The target is the type III secretion system protein PrgE, from Enterococcaceae.

Target sequence: MKYTRPLQREEIKNEFSIGSHPATIKKVKNMFSKNTGAPMFRMLVTGENEEEATHYLVFGNSYTESNVNFLLASIEDNGVDIPDIDFGFNPETLNFLKGKAVYIEIKETEYNGSKQNSIDKFLNLKEFEESDTSTEDSSVYDGWED

Starting minibinder sequence: SEEEEIKRFIRRELIMMYGELIPLENVLENKEDSEGEEVQELMEEVFELKAFVYNLKQGIDQNEDIEELIVELNNIKKDLRKLKEEVEEL

This is the structural model for those sequences.
Amino acid sequence: MKYTRPLQREEIKNEFSIGSHPATIKKVKNMFSKNTGAPMFRMLVTGENEEEATHYLVFGNSYTESNVNFLLASIEDNGVDIPDIDFGFNPETLNFLKGKAVYIEIKETEYNGSKQNSIDKFLNLKEFEESDTSTEDSSVYDGWED
Amino acid sequence: SEEEEIKRFIRRELIMMYGELIPLENVLENKEDSEGEEVQELMEEVFELKAFVYNLKQGIDQNEDIEELIVELNNIKKDLRKLKEEVEEL
């Protein structure tokens, strides 16, 4: 994607709230890291209420297979038969991921007053159902502080 | 265990580095000359480092080789330090 200077600030789309969400991989673009040459997929993940999050899938390291498998498990649990293809940095994988439903967990990162919500992990159905009920909330009391 | 303590240290460092990237992103977004190729390249570096931090953090839970985790951590720290200097020079 080419950079185009904004003429005015567009209203920011909804950030995902902290917690688990159903979501969709709306766009996937292949790219290479300018610093390291590492192959990556830049993914636009969208929610049911127009939430957006950008997530990167990095290839070529010892963690790649595990990270891809967690993503695929989330897709499979959304009712997709996982094809017998070579999942990696290639067009077949990129095209497969486009449009796929996933479950995500969102967490807040805060540093020196700067905050950002981001995708912490992709969830299988069991993990999603356990987090979605939110019946164990005793450790979070943000709403009652003075 | 000693291994679990090292993994806990690496995780803490990664969380801190992810946090350090947030204000860098904010600074770059607020530059008046966003048409500059230099600002675009630095913003891409921020996103790349976020990606590496995230992927390494997930790799800790998969019980990967500790020596490899430490090498990757140090590489990310080096790149983050360089990025900070480059942003400051704008």

All structures here are computed, as is every verdict on whether an edit helps, harms or maintains binding; none is measured.

Trial 1 makes E64L in a binder loop and is predicted to weaken binding. Neither the starting design nor the variant is placed reliably on the target, so no contacts explain the cost of trading this charge for a hydrophobic group. The starting design remains the current lead.

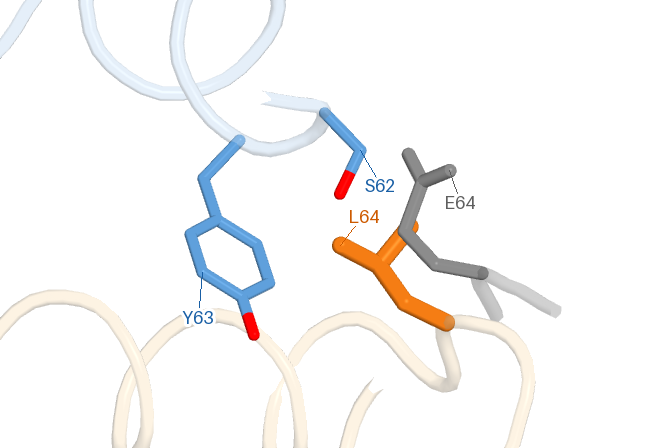
E64L near target S62 and Y63, with the old side chain in gray, the new one in orange and target residues in blue. The close-ups each come from a single predicted structure, whose polar contacts are dashed; some don't hold up in repeat predictions, and the text doesn't count them.

Trial 2 pairs E25L in binder helix 1 with Q40E in helix 2, and predicted affinity falls. The binding mode is uncertain before and after, and the two effects cannot be separated. Both edits are dropped.

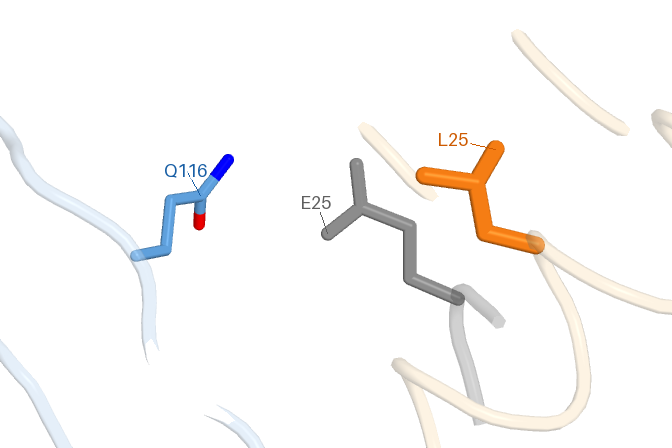
E25L shown with target Q116.

Trial 3, P23E in binder helix 1, is predicted to be advantageous. The model now settles on a binding mode, with the glutamate resting against target Y111 and hydrogen bonding to target N112. The gain could come from these contacts or from removing proline, which lacks the backbone NH used in helical hydrogen bonds. This variant becomes the current lead.

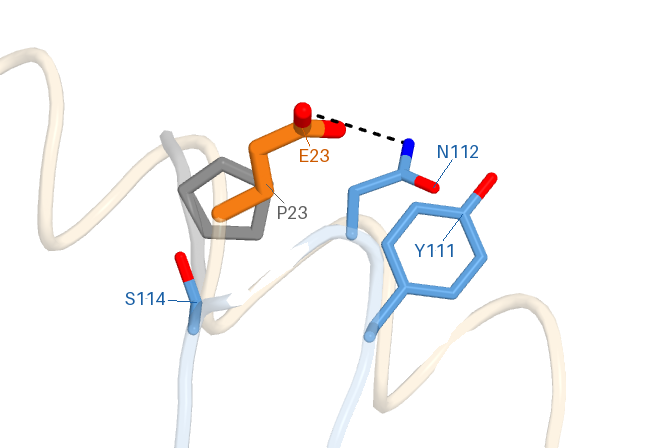
P23E beside target Y111, N112 and S114.

In trial 4, K50R in binder helix 2 is predicted to be damaging. The lysine hydrogen bonds to target Q116, whereas the arginine variant has no dependable placement. Charge is conserved, so the larger guanidinium group may fit this spot less well. K50 stays.

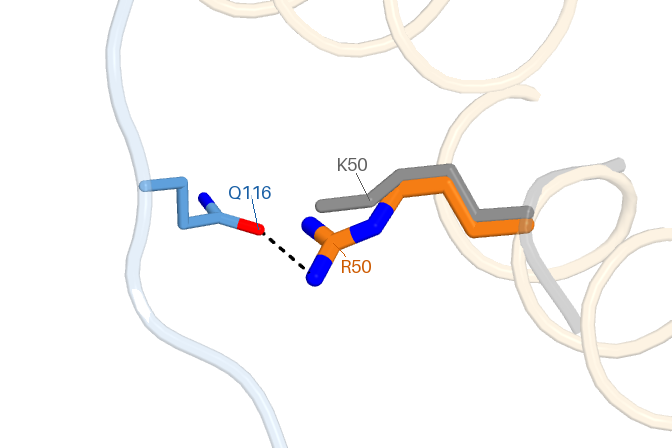
K50R shown with target Q116.

Trial 5 makes E44A in binder helix 2, and predicted affinity falls sharply. The glutamate only grazes target K34, yet without it the binding mode becomes uncertain. Attraction between opposite charges, which needs no close contact, may be what is lost. The edit is discarded.

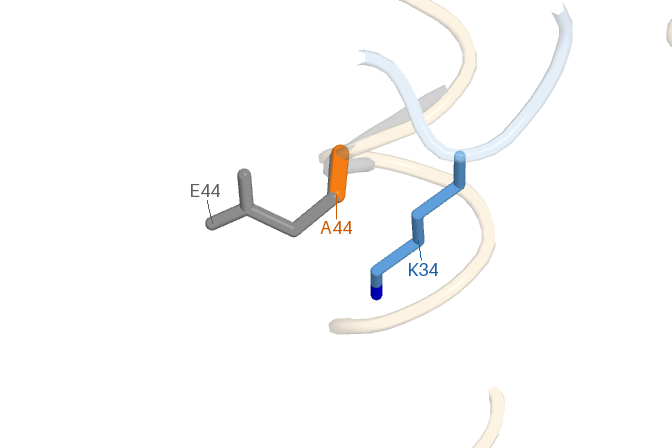
E44A near target K34, with the variant laid onto the earlier design's pose.

Trial 6, E20M in binder helix 1, is predicted to strengthen binding. Both side chains lie against target Y111. Methionine's flexible, nonpolar chain probably suits the aromatic ring better than one ending in a carboxylate. The current lead now carries P23E and E20M.

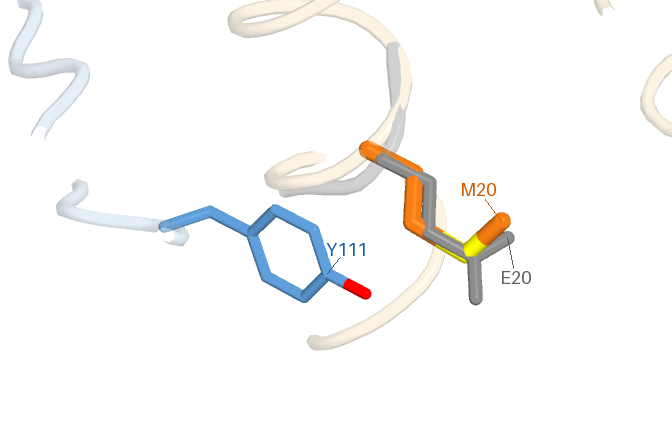
E20M beside target Y111.

Trial 7 applies E44A to this new lead and is predicted to weaken binding greatly. Here binder E44 has no consistent partner on the target, but the alanine variant again cannot be placed reliably. Direct contacts do not explain the loss, though longer-range attraction might. E44 is retained.

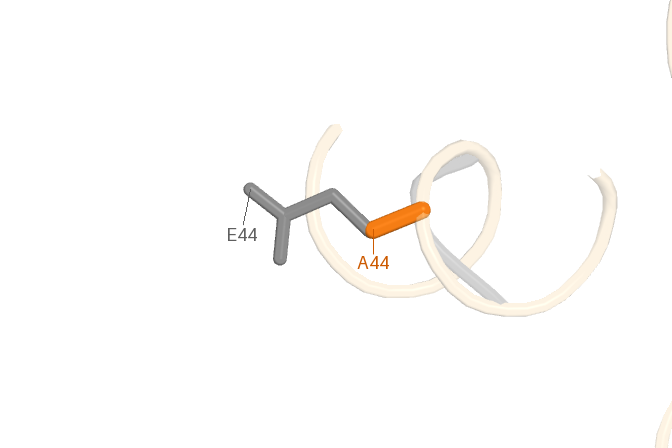
E44A laid onto the earlier design's pose, with no target residue close enough to be drawn.

Trial 8 combines Y18K in binder helix 1 with A51G in helix 2, a pair predicted to be severely damaging. In the current lead, the tyrosine sits against target T109 and the alanine against target Y56; the variant has no well-defined binding mode. Lysine replaces a broad ring with a charged chain, while glycine removes a methyl group and tends to loosen helices. Either could be responsible, and neither is kept.

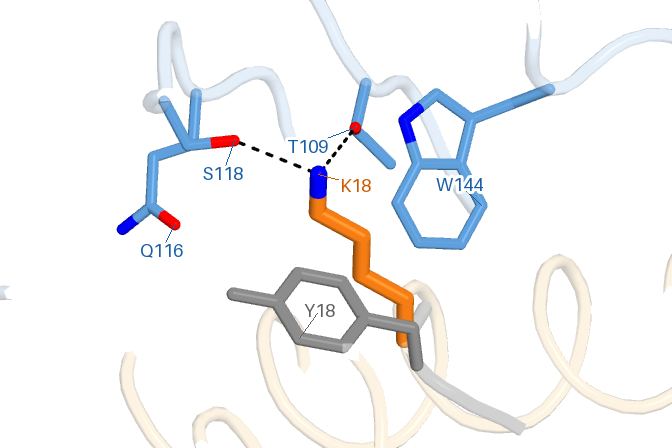
Y18K shown with target T109, Q116, S118 and W144.

With G59A in binder helix 2, trial 9 sees predicted affinity fall. The glycine only brushes target Y63, while the alanine presses against it. More contact need not mean a better fit: the methyl group may crowd the ring, or the backbone may prefer glycine here. G59 stays.

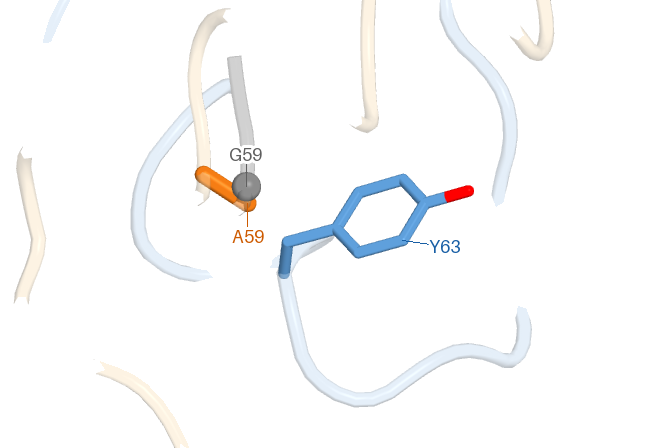
G59A beside target Y63.

Trial 10, E48R in binder helix 2, is predicted to be highly damaging. The glutamate nestles against target S33, K34 and M40, hydrogen bonding to S33 and to the backbone of K34. With arginine, the model loses its hold on the binding mode. A site offering a hydroxyl, a backbone NH and a nearby positive charge plausibly needs an acceptor, and arginine is a bulky, positive donor. The edit is rejected.

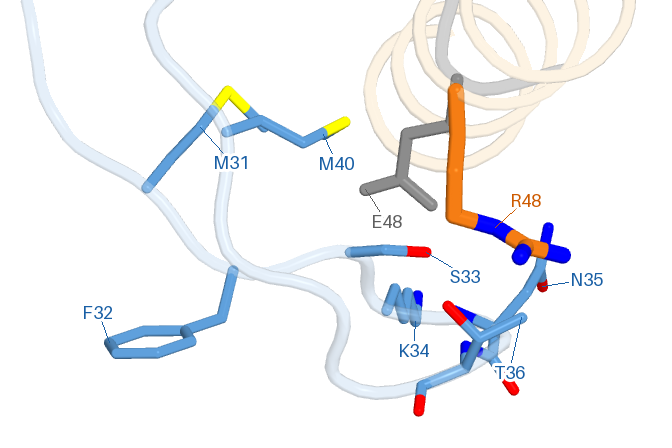
E48R laid onto the earlier design's pose, among target M31, F32, S33, K34, N35, T36 and M40.

Trial 11 makes Y54S and Q58A together in binder helix 2, and predicted affinity rises substantially. The tyrosine lay against target H55 and D120 and hydrogen bonded to the D120 backbone; the serine makes no lasting contact. The glutamine skimmed target N67 and D120, and the alanine skims only N67.

Elsewhere, binder N26 gains a hydrogen bond to target S114, binder E48 loses contact with target M40, and binder N55 loses a hydrogen bond to target N67. Smaller side chains may let the binder seat itself better overall, although the contacts do not establish this and neither edit can be credited alone. Both join the current lead.

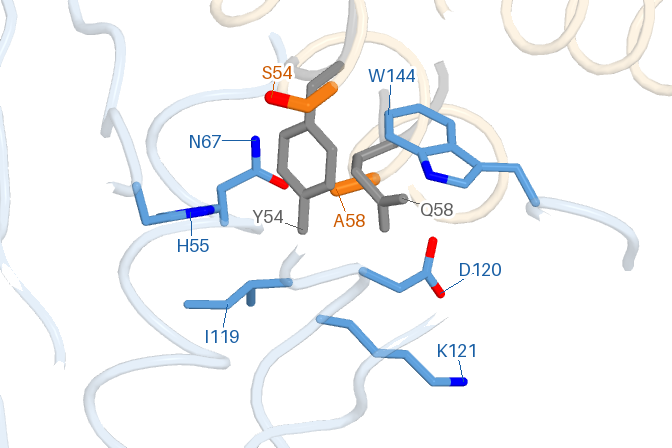
Y54S and Q58A shown with target H55, N67, I119, D120, K121 and W144.

In trial 12, E25R in binder helix 1 is predicted to weaken binding markedly. Old and new side chains both hydrogen bond to target Q116, so the contacts do not account for the difference. Reversing the charge near target K115 is one possible cause, consistent with the decline when E25L removed that charge in a paired edit. E25 stays.

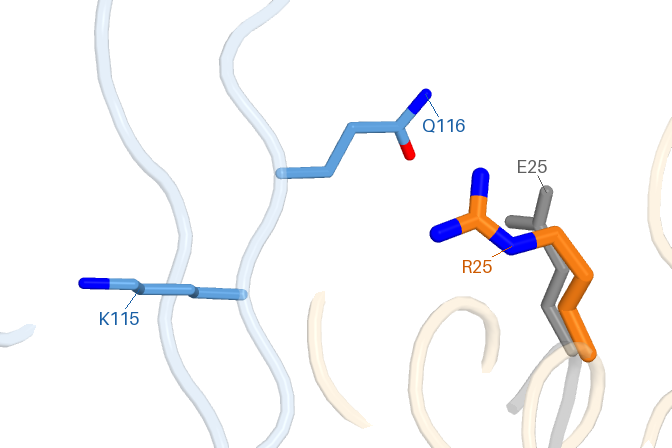
E25R beside target K115 and Q116.

Trial 13 introduces R11I and E23M in binder helix 1, and the pair is predicted to be tolerated. Position 11 has no persistent target contact with either residue. Methionine at 23 keeps the contact with target Y111 but gives up both the packing and the hydrogen bond with target N112. Unless R11I compensates, that bond seems dispensable, and the earlier gain from P23E may owe more to covering Y111 or removing proline. The current lead is unchanged.

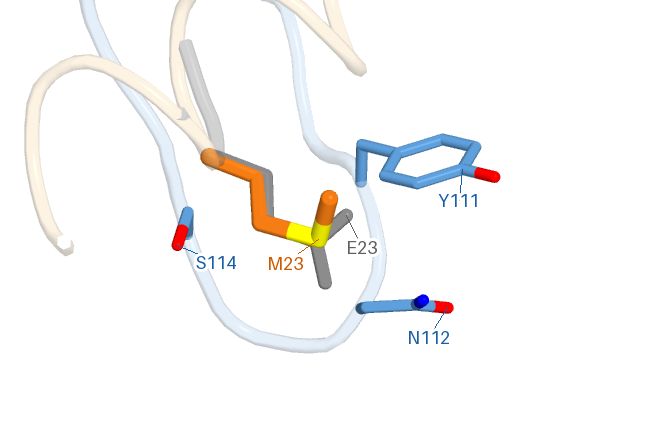
E23M shown with target Y111, N112 and S114.

Trial 14 returns to E44A, and predicted affinity falls steeply. In the current lead, binder E44 forms a salt bridge with target K34; alanine cannot, and the placement becomes unreliable. The same result in three backgrounds suggests that this acid matters whether or not the model shows a close ion pair. It is retained.

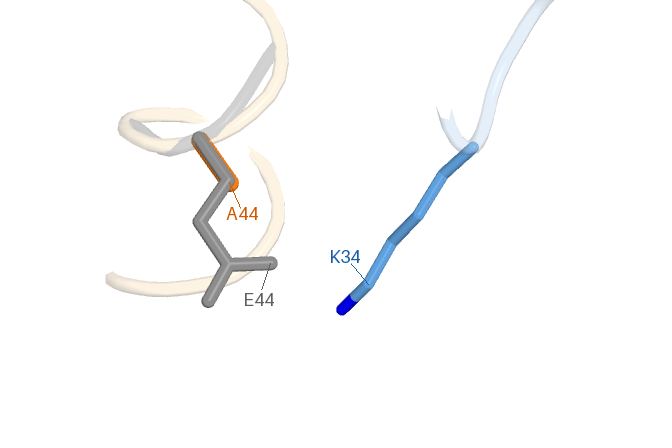
E44A and target K34, with the variant laid onto the earlier design's pose.

Trial 15 couples A51G with Q62L, both in binder helix 2, and is predicted to be very damaging. Before the edits, the alanine contacts target Y56 and the glutamine lies on target S66 and F70; afterwards, the binding mode is unresolved. A51G has now appeared in two large losses, which makes it a suspect, but it is not isolated in either. Both edits are dropped.

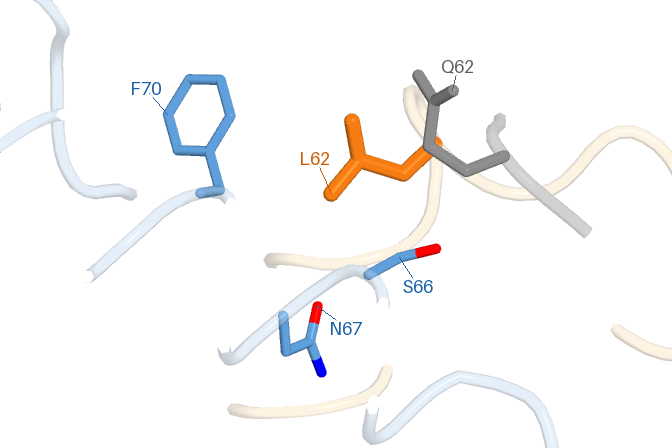
Q62L shown with target S66, N67 and F70.

Trial 16, E45D in binder helix 2 plus E64F in the following loop, is predicted to weaken binding considerably. Either acid at 45 makes only glancing contact with target N35. At 64, the glutamate has no regular partner, whereas phenylalanine rests on target S62 and Y63, and neighboring binder N63 loses its hydrogen bond to target S62. This trial cannot apportion the loss, and the current lead stands.

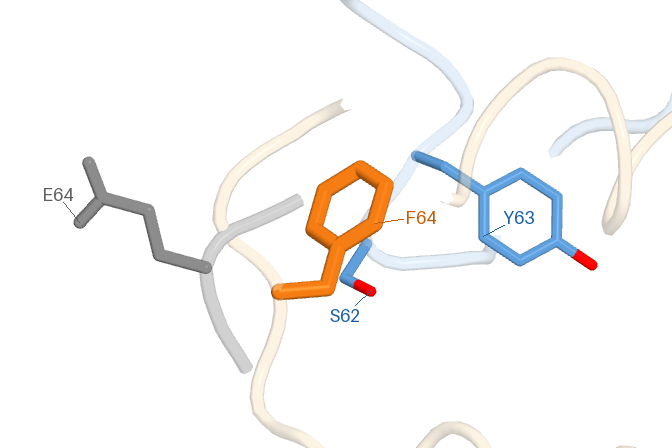
E64F beside target S62 and Y63.

For trial 17, I15D and E25W in binder helix 1, predicted affinity falls a long way. The isoleucine lightly contacts target T109 and the glutamate hydrogen bonds to target Q116, but the variant cannot be positioned with confidence. Aspartate may unsettle the helix, while tryptophan adds bulk and removes the charge at 25. Their shares are unknown, and neither is carried forward.

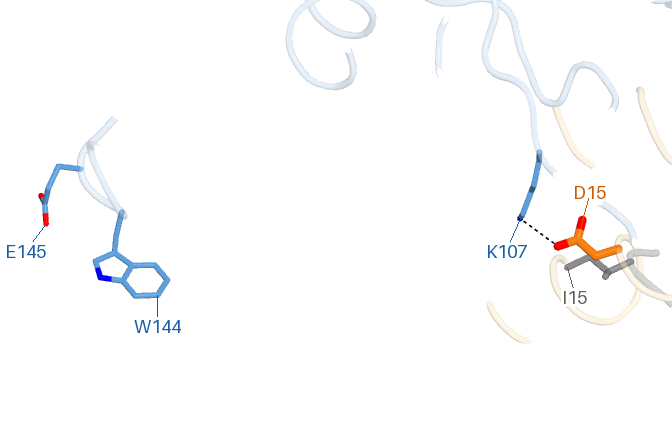
I15D shown with target K107, W144 and E145.

Trial 18 makes E64F alone and is predicted to be tolerated. Unlike the glutamate, the ring reaches target S62, Y63 and S66, but binder N63 again loses its hydrogen bond to target S62, so gain and loss may cancel. This points to E45D, alone or in combination, as the source of the damage in trial 16, perhaps because aspartate is shorter and less suited to helices. The current lead keeps E64.

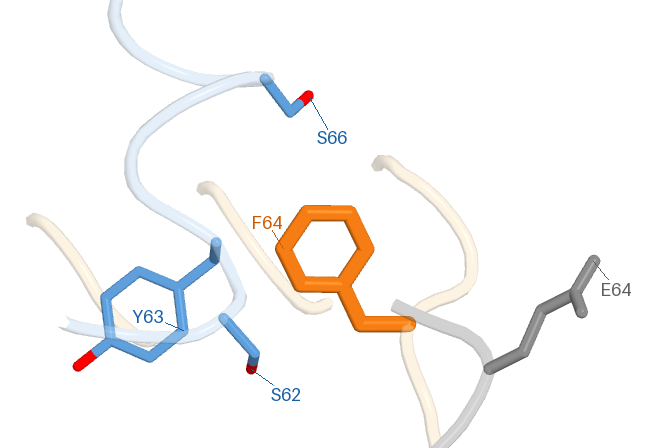
E64F beside target S62, Y63 and S66.

Trial 19, E85K in binder helix 3, leaves predicted affinity essentially unchanged. Neither residue engages the target consistently, which probably explains why this charge reversal matters so little. The edit is not adopted.

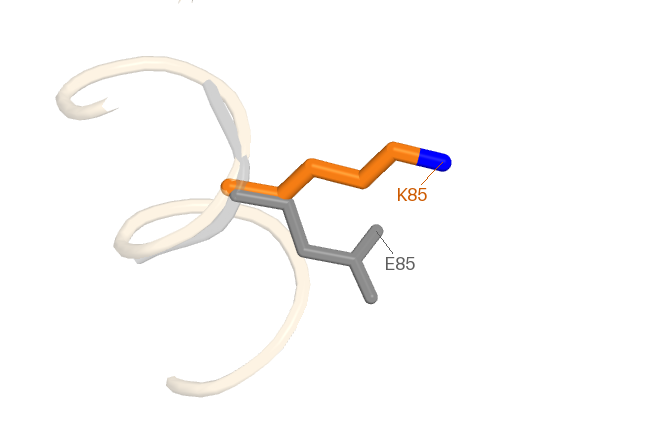
E85K, with no target residue close enough to be drawn.

The best design overall is the one from trial 11, carrying E20M, P23E, Y54S and Q58A. It is predicted to bind far better than the starting design, and its interface is modelled with confidence.

Final sequence: SEEEEIKRFIRRELIMMYGMLIELENVLENKEDSEGEEVQELMEEVFELKAFVSNLKAGIDQNEDIEELIVELNNIKKDLRKLKEEVEEL

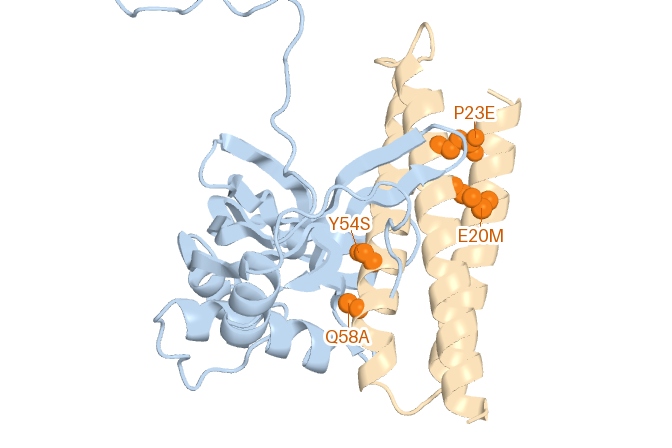
The final complex, with the target in pale blue, the binder in pale orange and side chains that differ from the start as orange spheres.

Against PrgE, the predictions favor a binder whose first helix covers the target region from T109 to S118. Binder Y18 and I22 supply hydrophobic surface there, though neither is tested alone. Beside target Y111, methionine is preferred to glutamate at binder position 20, and glutamate or apparently methionine serves at 23. Target Q116 is best met by binder E25 and K50, with binder N26 hydrogen bonding to target S114.

On helix 2, the clearest predicted preference is for glutamates at binder positions 44 and 48, facing target S33 and K34, and probably at 45 too. Small residues are favored at 54 and 58 as a pair, glycine at 59, and tentatively alanine at 51 against target Y56. The modelled interface also rests on binder contacts not probed individually: F52 on target S33, T36, A38 and V58; N55 bonding to the backbone of target Y56 and V58; K57 pairing with target D120; and L56, Q62, N63, E68 and E72 along target S62 to F70.

The predictions argue against proline at binder position 23, arginine at 25, 48 or 50, and alanine at 44. They also give no reason to add bulk merely to gain contact, since neither G59A nor E64F improves predicted binding.